Fitting a minibinder to a DUF374 protein

The site on this DUF374 domain-containing protein from Alphaproteobacteria poses a mixed chemical problem. Greasy side chains need cover, a strand edge offers backbone hydrogen bonds, and nearby arginines need water or polar partners. A 67-residue binder has to accommodate them together.

Target: MWHTGRWQIENGDIAAGLVKEGKPFIACFWHGRMLMIPNAWVYSARVSILISYHRDGIFISRTLRHLGVGTIAGSSSRGGGNALIAIVRALKRGEYIGITPDGPRGPRMRVAPGAISAAKLSGAALLPVTFVASRCRVFSSWDRFVLPYPFARGVVRIGDPIQVPRDADQRESERYRQTLERTLIDLTMTLDSEFGREPVEPDQLRSEVNMTASGGVE

Starting binder: MSLAELFFAALQRAPQIADDDDDGDGDYIMLIRMDPDDDDDDDKPKIRVNLVNTRTGKEYEFEVVAR

Predicted starting complex, target first:
Amino acid sequence: MWHTGRWQIENGDIAAGLVKEGKPFIACFWHGRMLMIPNAWVYSARVSILISYHRDGIFISRTLRHLGVGTIAGSSSRGGGNALIAIVRALKRGEYIGITPDGPRGPRMRVAPGAISAAKLSGAALLPVTFVASRCRVFSSWDRFVLPYPFARGVVRIGDPIQVPRDADQRESERYRQTLERTLIDLTMTLDSEFGREPVEPDQLRSEVNMTASGGVE
Amino acid sequence: MSLAELFFAALQRAPQIADDDDDGDGDYIMLIRMDPDDDDDDDKPKIRVNLVNTRTGKEYEFEVVAR
């Protein structure tokens, strides 16, 4: 793996302070920038990462399916809301949560509303996190997945927490969604530029193509 | 093995485990739990993964352990 590289955590004291104070947070990182985020988890607290995923074609050991995999959590066909409940339960147990707000299929670097809902329901701060590597492969997949090469230098950068009021209405919630999205975009593009890399740009939204109808958030 | 390597292994393995539900364009939620105390062997870290098909609600659980 990437043990051969030099990795720095910037603004790690933000997350360390929250953990020390027992304050919950949800780490948010782009689907294409997920790989090195767990290395920044230097705390002894439990962490759970929730990824919306649509990937096939990865090698699978059928042995894991037979030995340690089964339907355990009551496998009724009632999905959707269970992810938010699982997030709240984990945070109440003193665990921490990471999510990829632009998964499973994008649009790339665009925050889905569910991230804001999770913050409101849990009371946890949204904590923007990203990384860059000096040498990496950037895949042409929808998420522009970043795979650092061996011996790369890199940075995991933590942004300022965003607290969403529990009583935020729909308009306020949309403003927080845009704030998280802009923060993550800016963190990621700034890091790309600092390392002399071509910044990965967000997908163009359909609303941005049709902006004459809205001029902004409606 | 580092947490990132276990995480990468989980990312590579999870999409194929739920093939019974993968009729067409299924989205999944993967909950990857990293717990230092949840070790069956004293010095071997592991990751527990819950995988949920969002269309059907079907759930799976598996583990990834250091070799």

Nothing here is measured in a lab: structures and outcomes alike are computer predictions. Each candidate is made from the incumbent, the best design so far, and compared with it. Residues belong to the binder unless marked as the target's.

1. D27 forms a salt bridge with target R105 and touches P104, while Y28 lies against target Y53 and pairs with its backbone. Is D27→G + Y28→H one to keep, cut or shrug at? Result: Shrug; predicted binding is flat, and the incumbent stays. The candidate cannot be placed reliably, so the tie says little about either side chain.

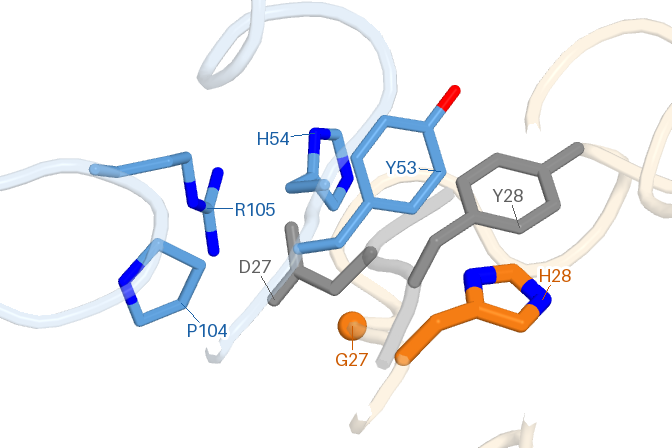
D27→G + Y28→H near target Y53, P104 and R105, with old side chains gray, new ones orange and target residues blue. These views use one predicted model apiece and draw its polar contacts as dashes; only those that persist from model to model count as bonds in the text.

2. E5, on the first helix, grazes the target's N-terminus; M30, on the first strand, meets target I51 through both backbone and side chain. Is E5→D + M30→L favourable? Result: Neutral in the prediction, so neither is adopted. D5 touches target W2, and L30 keeps the backbone bond while leaning toward target Y53, apparently an even trade.

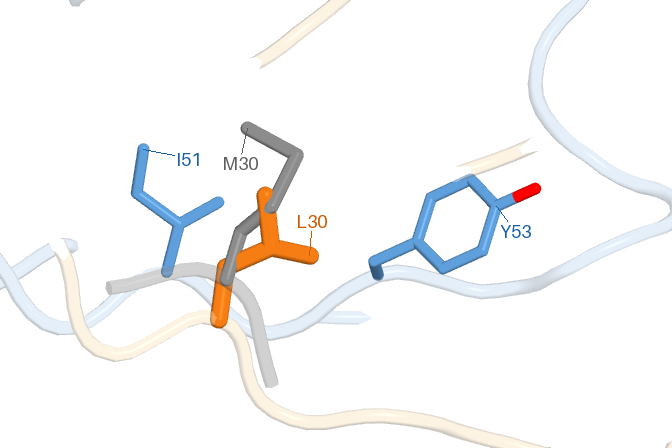
M30→L beside target I51 and Y53.

3. M30 and I32 hydrogen-bond through their backbones to target I51 and I49. Would M30→L + I32→V give a better binder? Result: Yes, a better predicted binder, and the new incumbent. Both bonds persist, L30 rests on target I51, and the first helix gains contacts with target M36 and F145. Valine suits strands and may ease the fit, but it is never tested without L30.

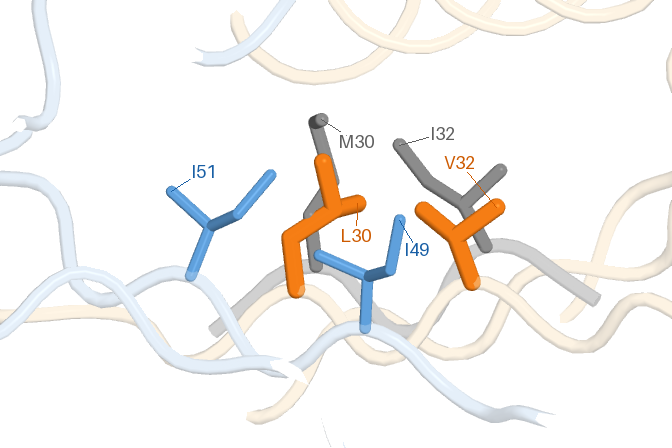
M30→L + I32→V beside target I49 and I51.

4. L30 sits against target I51, and L51, on the second strand, brushes target Y53. What is the call on L30→F + L51→F? Result: Cut; predicted binding worsens, and no dependable pose emerges. The rings may crowd the strand pairing, though either could be responsible.

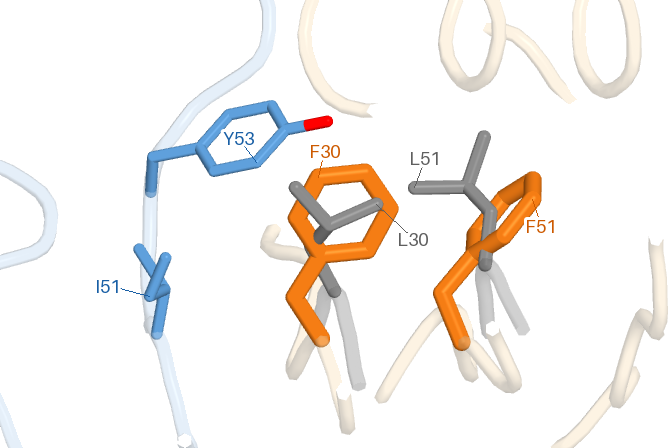
L30→F + L51→F near target I51 and Y53.

5. F8 nestles among target L35, L64, L67, F145 and L147, while D35 forms a salt bridge with target R46. Does F8→E + D35→E help? Result: No, it is predicted to be unfavourable and is dropped. The pose is uncertain, but the likely cost is putting a charge among hydrophobic side chains.

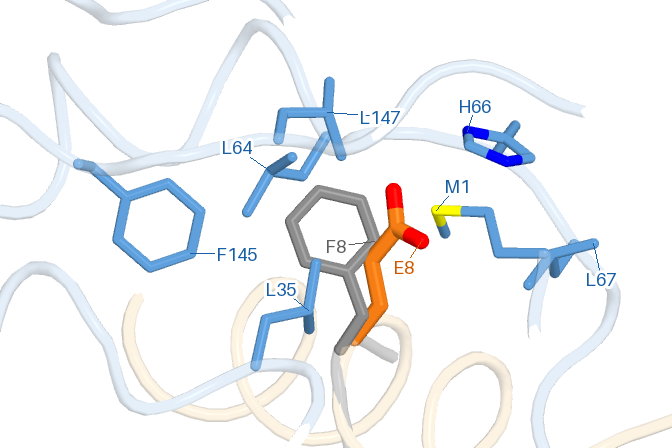
F8→E among target L35, L64, L67, F145 and L147.

6. G57, on the third strand, only skims target R78, G79 and G80. Would G57→Y be worth ordering? Result: No, the modelled binder is equivalent, and glycine stays. Y57 reaches target G80 and G81, but this probably flexible loop offers a ring no side chains to grip.

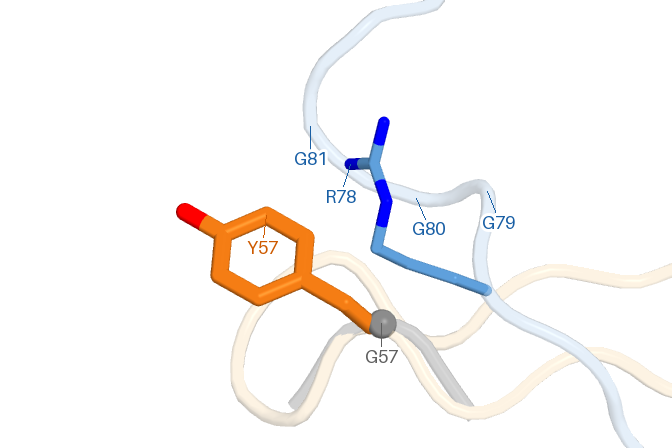
G57→Y beside target R78, G79, G80 and G81.

7. D35 pairs its charge with target R46. Keep or cut D35→E on its own? Result: Indifferent; predicted binding is flat, so D35 remains. The longer acid preserves the salt bridge. That tolerance points to F8→E as the source of the loss in candidate 5.

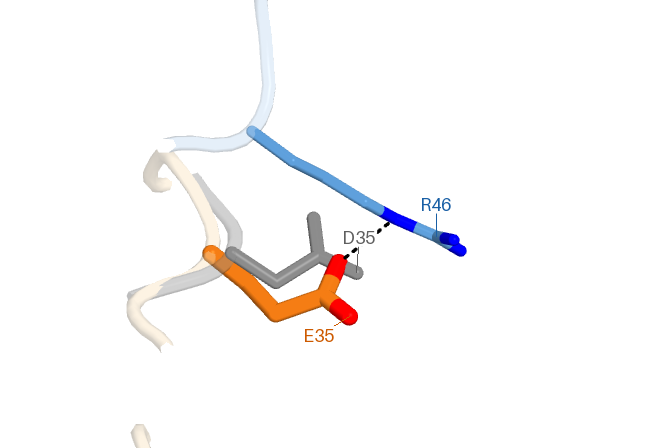
D35→E facing target R46.

8. E63, on the third strand, grazes target T71 and I72, and the terminal R67 lies along target G68, V69 and G70. Is E63→Y + R67→V a favourable change? Result: It is predicted to be neutral, and the incumbent stands. Y63 and V67 bond to target I72 and G68, respectively, but only backbone to backbone, which may need neither new side chain.

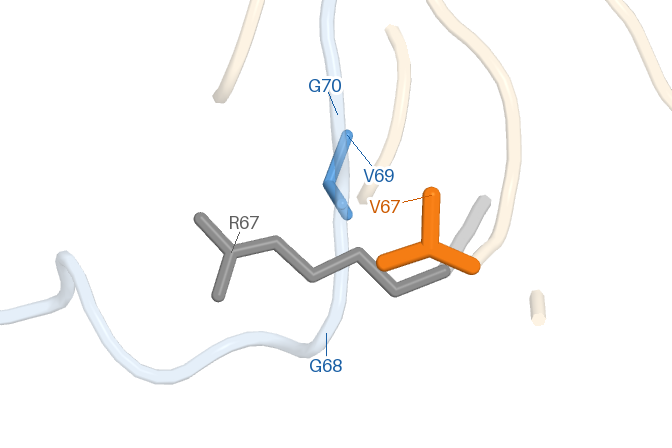
R67→V beside target G68, V69 and G70.

9. D19 ends the first helix with a salt bridge to target R55, and V65 pairs with the backbone of target G70. Would D19→T + V65→A improve on the incumbent? Result: No, it is a worse predicted binder, without a trustworthy pose. Threonine forfeits the charge and alanine favours strands less than valine; either could explain the rejection.

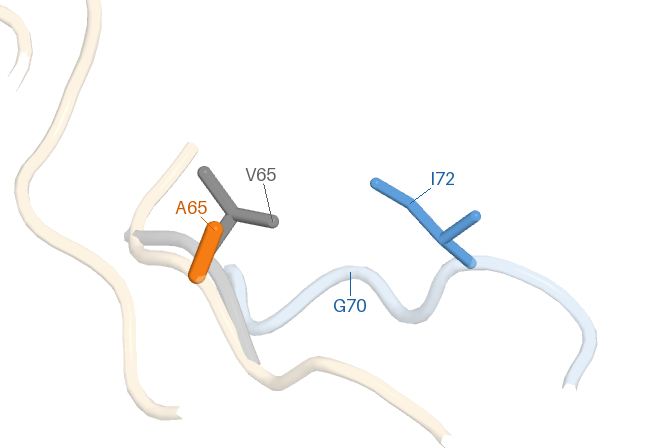
V65→A near target G70 and I72.

10. D21, in a loop, hardly reaches target R55, whereas P36 rests on target S44, A45 and R46. Should D21→S + P36→V be kept? Result: Cut; computed binding worsens. No reliable pose is available to explain it, though proline's rigidity may help shape the turn beside D35.

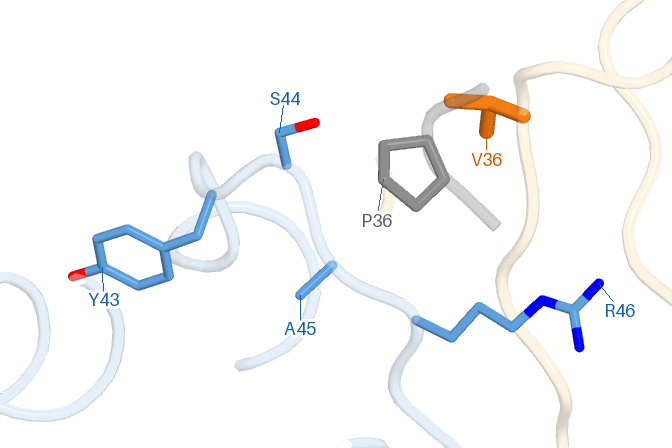
P36→V near target S44, A45 and R46, with the variant laid onto the earlier design's pose.

11. S2 hydrogen-bonds to target N39 and touches W2, while R13 lies against target T71. Is S2→N + R13→K helpful or harmful? Result: Neither, by prediction, so both are left behind. K13 preserves the contact, but N2 loses the hydrogen bond, suggesting that bond contributes little.

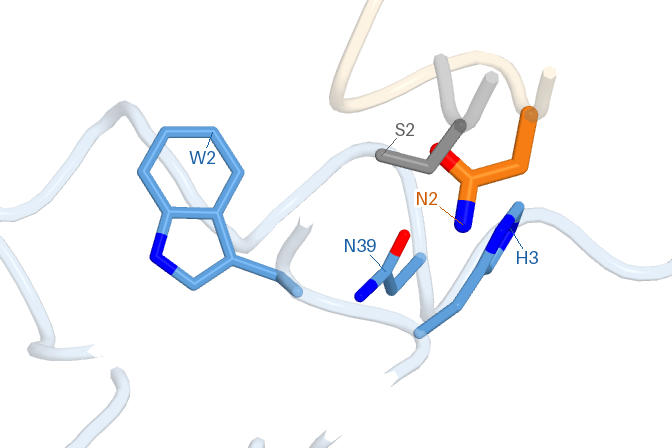
S2→N near target W2, H3 and N39.

12. L3 leans on target P38 and makes a backbone hydrogen bond with target N39. Would L3→I make a better binder? Result: No, an equivalent one is predicted, and L3 stays. I3 keeps both interactions, as might be expected from an equally large, equally greasy isomer.

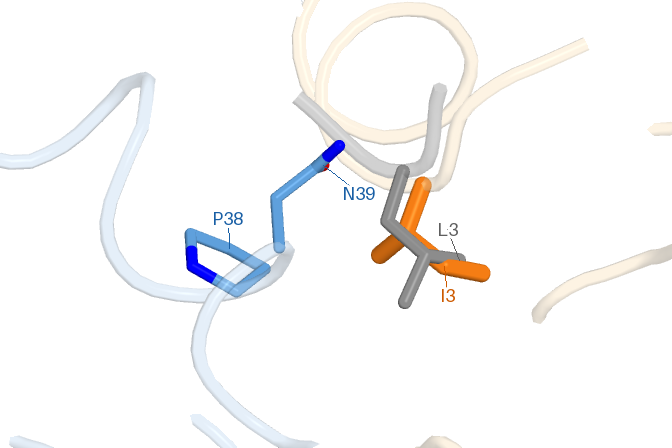
L3→I beside target P38 and N39.

13. L31, on the first strand, touches target S48 and L50; Y60, on the third, skims target G74, S75 and S76. What is the verdict on L31→I + Y60→W? Result: Keep; predicted binding improves, making this the incumbent. I31 retains only target L50, and W60 just brushes target S75, so contacts do not explain the gain. Isoleucine's preference for strands might contribute, but the replacements are not separated.

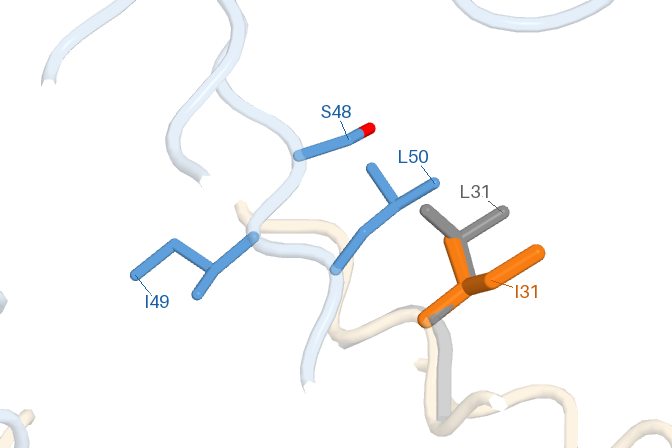
L31→I beside target S48, I49 and L50.

14. F7 fits among target M34, L35, P38, I49 and I51, and P15, further along the helix, touches target I58. Is F7→I + P15→K favourable? Result: No, predicted binding is far worse, and both are discarded. I7 holds only target P38, while K15 makes glancing contacts. Emptying the ring's hydrophobic pocket seems the likeliest cause, though losing proline may add to it.

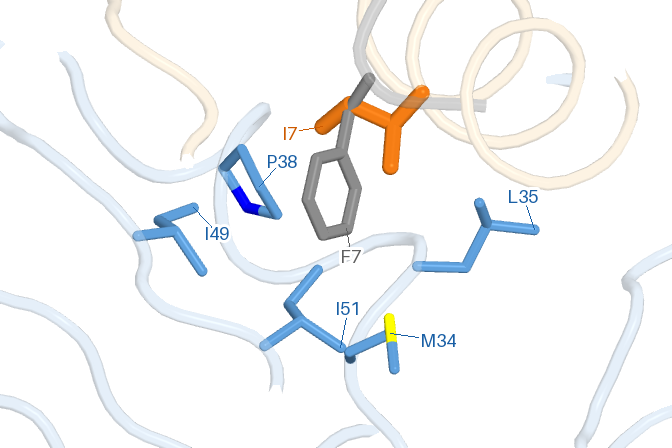
F7→I among target M34, L35, P38, I49 and I51.

15. A4 touches target M36 and bonds through its backbone to target N39; G57 pairs with the backbone of target G80. Would ordering A4→S + G57→A bring an advance? Result: Yes, a better predicted binder, which becomes the incumbent. S4 adds hydrogen bonds to target N39 and the backbone of target L35, while A57 keeps its bond and settles against target G80. A small hydroxyl plausibly suits this polar rim, though alanine may share the credit.

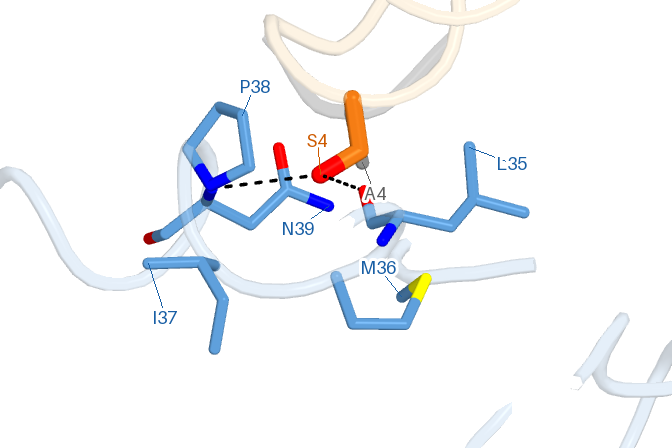
A4→S beside target L35, M36 and N39.

16. On the third strand, E59 pairs with the backbone of target S77, and F62 grazes target I72 and G74. Keep or cut E59→D + F62→L? Result: Cut; modelled binding worsens. D59 touches target R78 but loses the backbone bond, and L62 remains marginal. Aspartate is a poor strand former and may loosen the pairing, or the binder's fold may miss the ring.

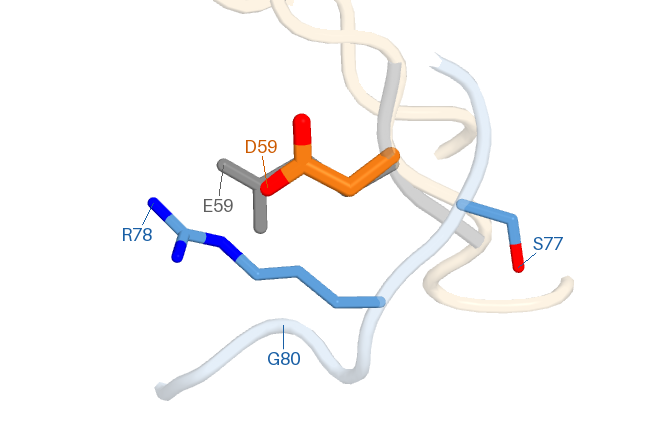
E59→D near target S77, R78 and G80.

17. L3 still lies on target P38, its backbone bonded to target N39. Is L3→W a change for the better? Result: Yes, it is predicted to be favourable and becomes the incumbent. W3 keeps the same partners, while F8 gains target L147 and P15 gains target S61. A broad ring may cover proline better than leucine or isoleucine does, perhaps reseating the helix.

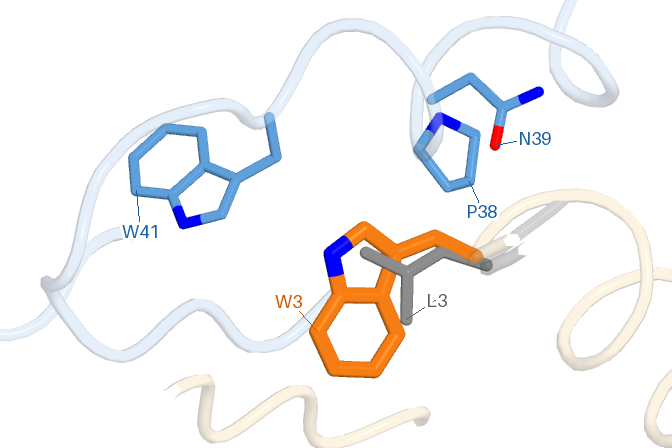
L3→W near target P38, N39 and W41.

18. L11 touches target M34, and D19 holds target R55 by a salt bridge and a backbone hydrogen bond. Would L11→M + D19→W yield a better binder? Result: No, a worse one is predicted, and the incumbent remains. M11 additionally reaches target F145, but W19 gives up both links to target R55. Together with candidate 9, this suggests the acid matters, although neither isolates it.

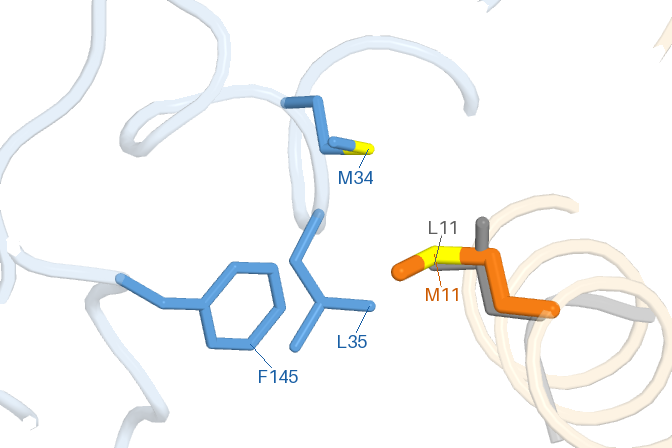
L11→M near target M34, L35 and F145.

The best design is candidate 17, carrying L3→W + A4→S + M30→L + L31→I + I32→V + G57→A + Y60→W. It is predicted to bind far better than the start, with a confidently modelled interface.

Final binder: MSWSELFFAALQRAPQIADDDDDGDGDYILIVRMDPDDDDDDDKPKIRVNLVNTRTAKEWEFEVVAR

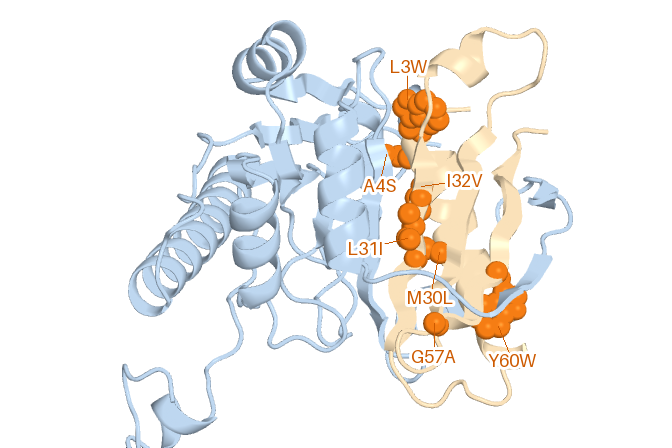
The final complex, with the target pale blue, the binder pale orange and side chains that differ from the start as orange spheres.

What does this target want? The predictions favour a helix that fills its hydrophobic patches: aromatic F7 between target M34, L35, P38, I49 and I51, and aromatic F8 against target L35, L64, L67 and L147. At the helix's start, they favour tryptophan at position 3 over target P38 and, less certainly, a small hydroxyl at position 4 beside target N39.

They also favour backbone pairing from Y28 to M34 along target Y53 to V47, with moderate aliphatic side chains at positions 30 to 32, and a third strand that keeps E59 paired with target S77. Acids suit the arginines: D19 at target R55, and aspartate or glutamate at position 35 facing target R46.

The clearest things to avoid, in these models, are a charge at position 8 and a smaller side chain at position 7. Rings at positions 30 and 51, a neutral residue at 19 and loss of P36 are suspect, though each appears only in a pair. Extra contacts at the margins are not, by themselves, expected to strengthen binding.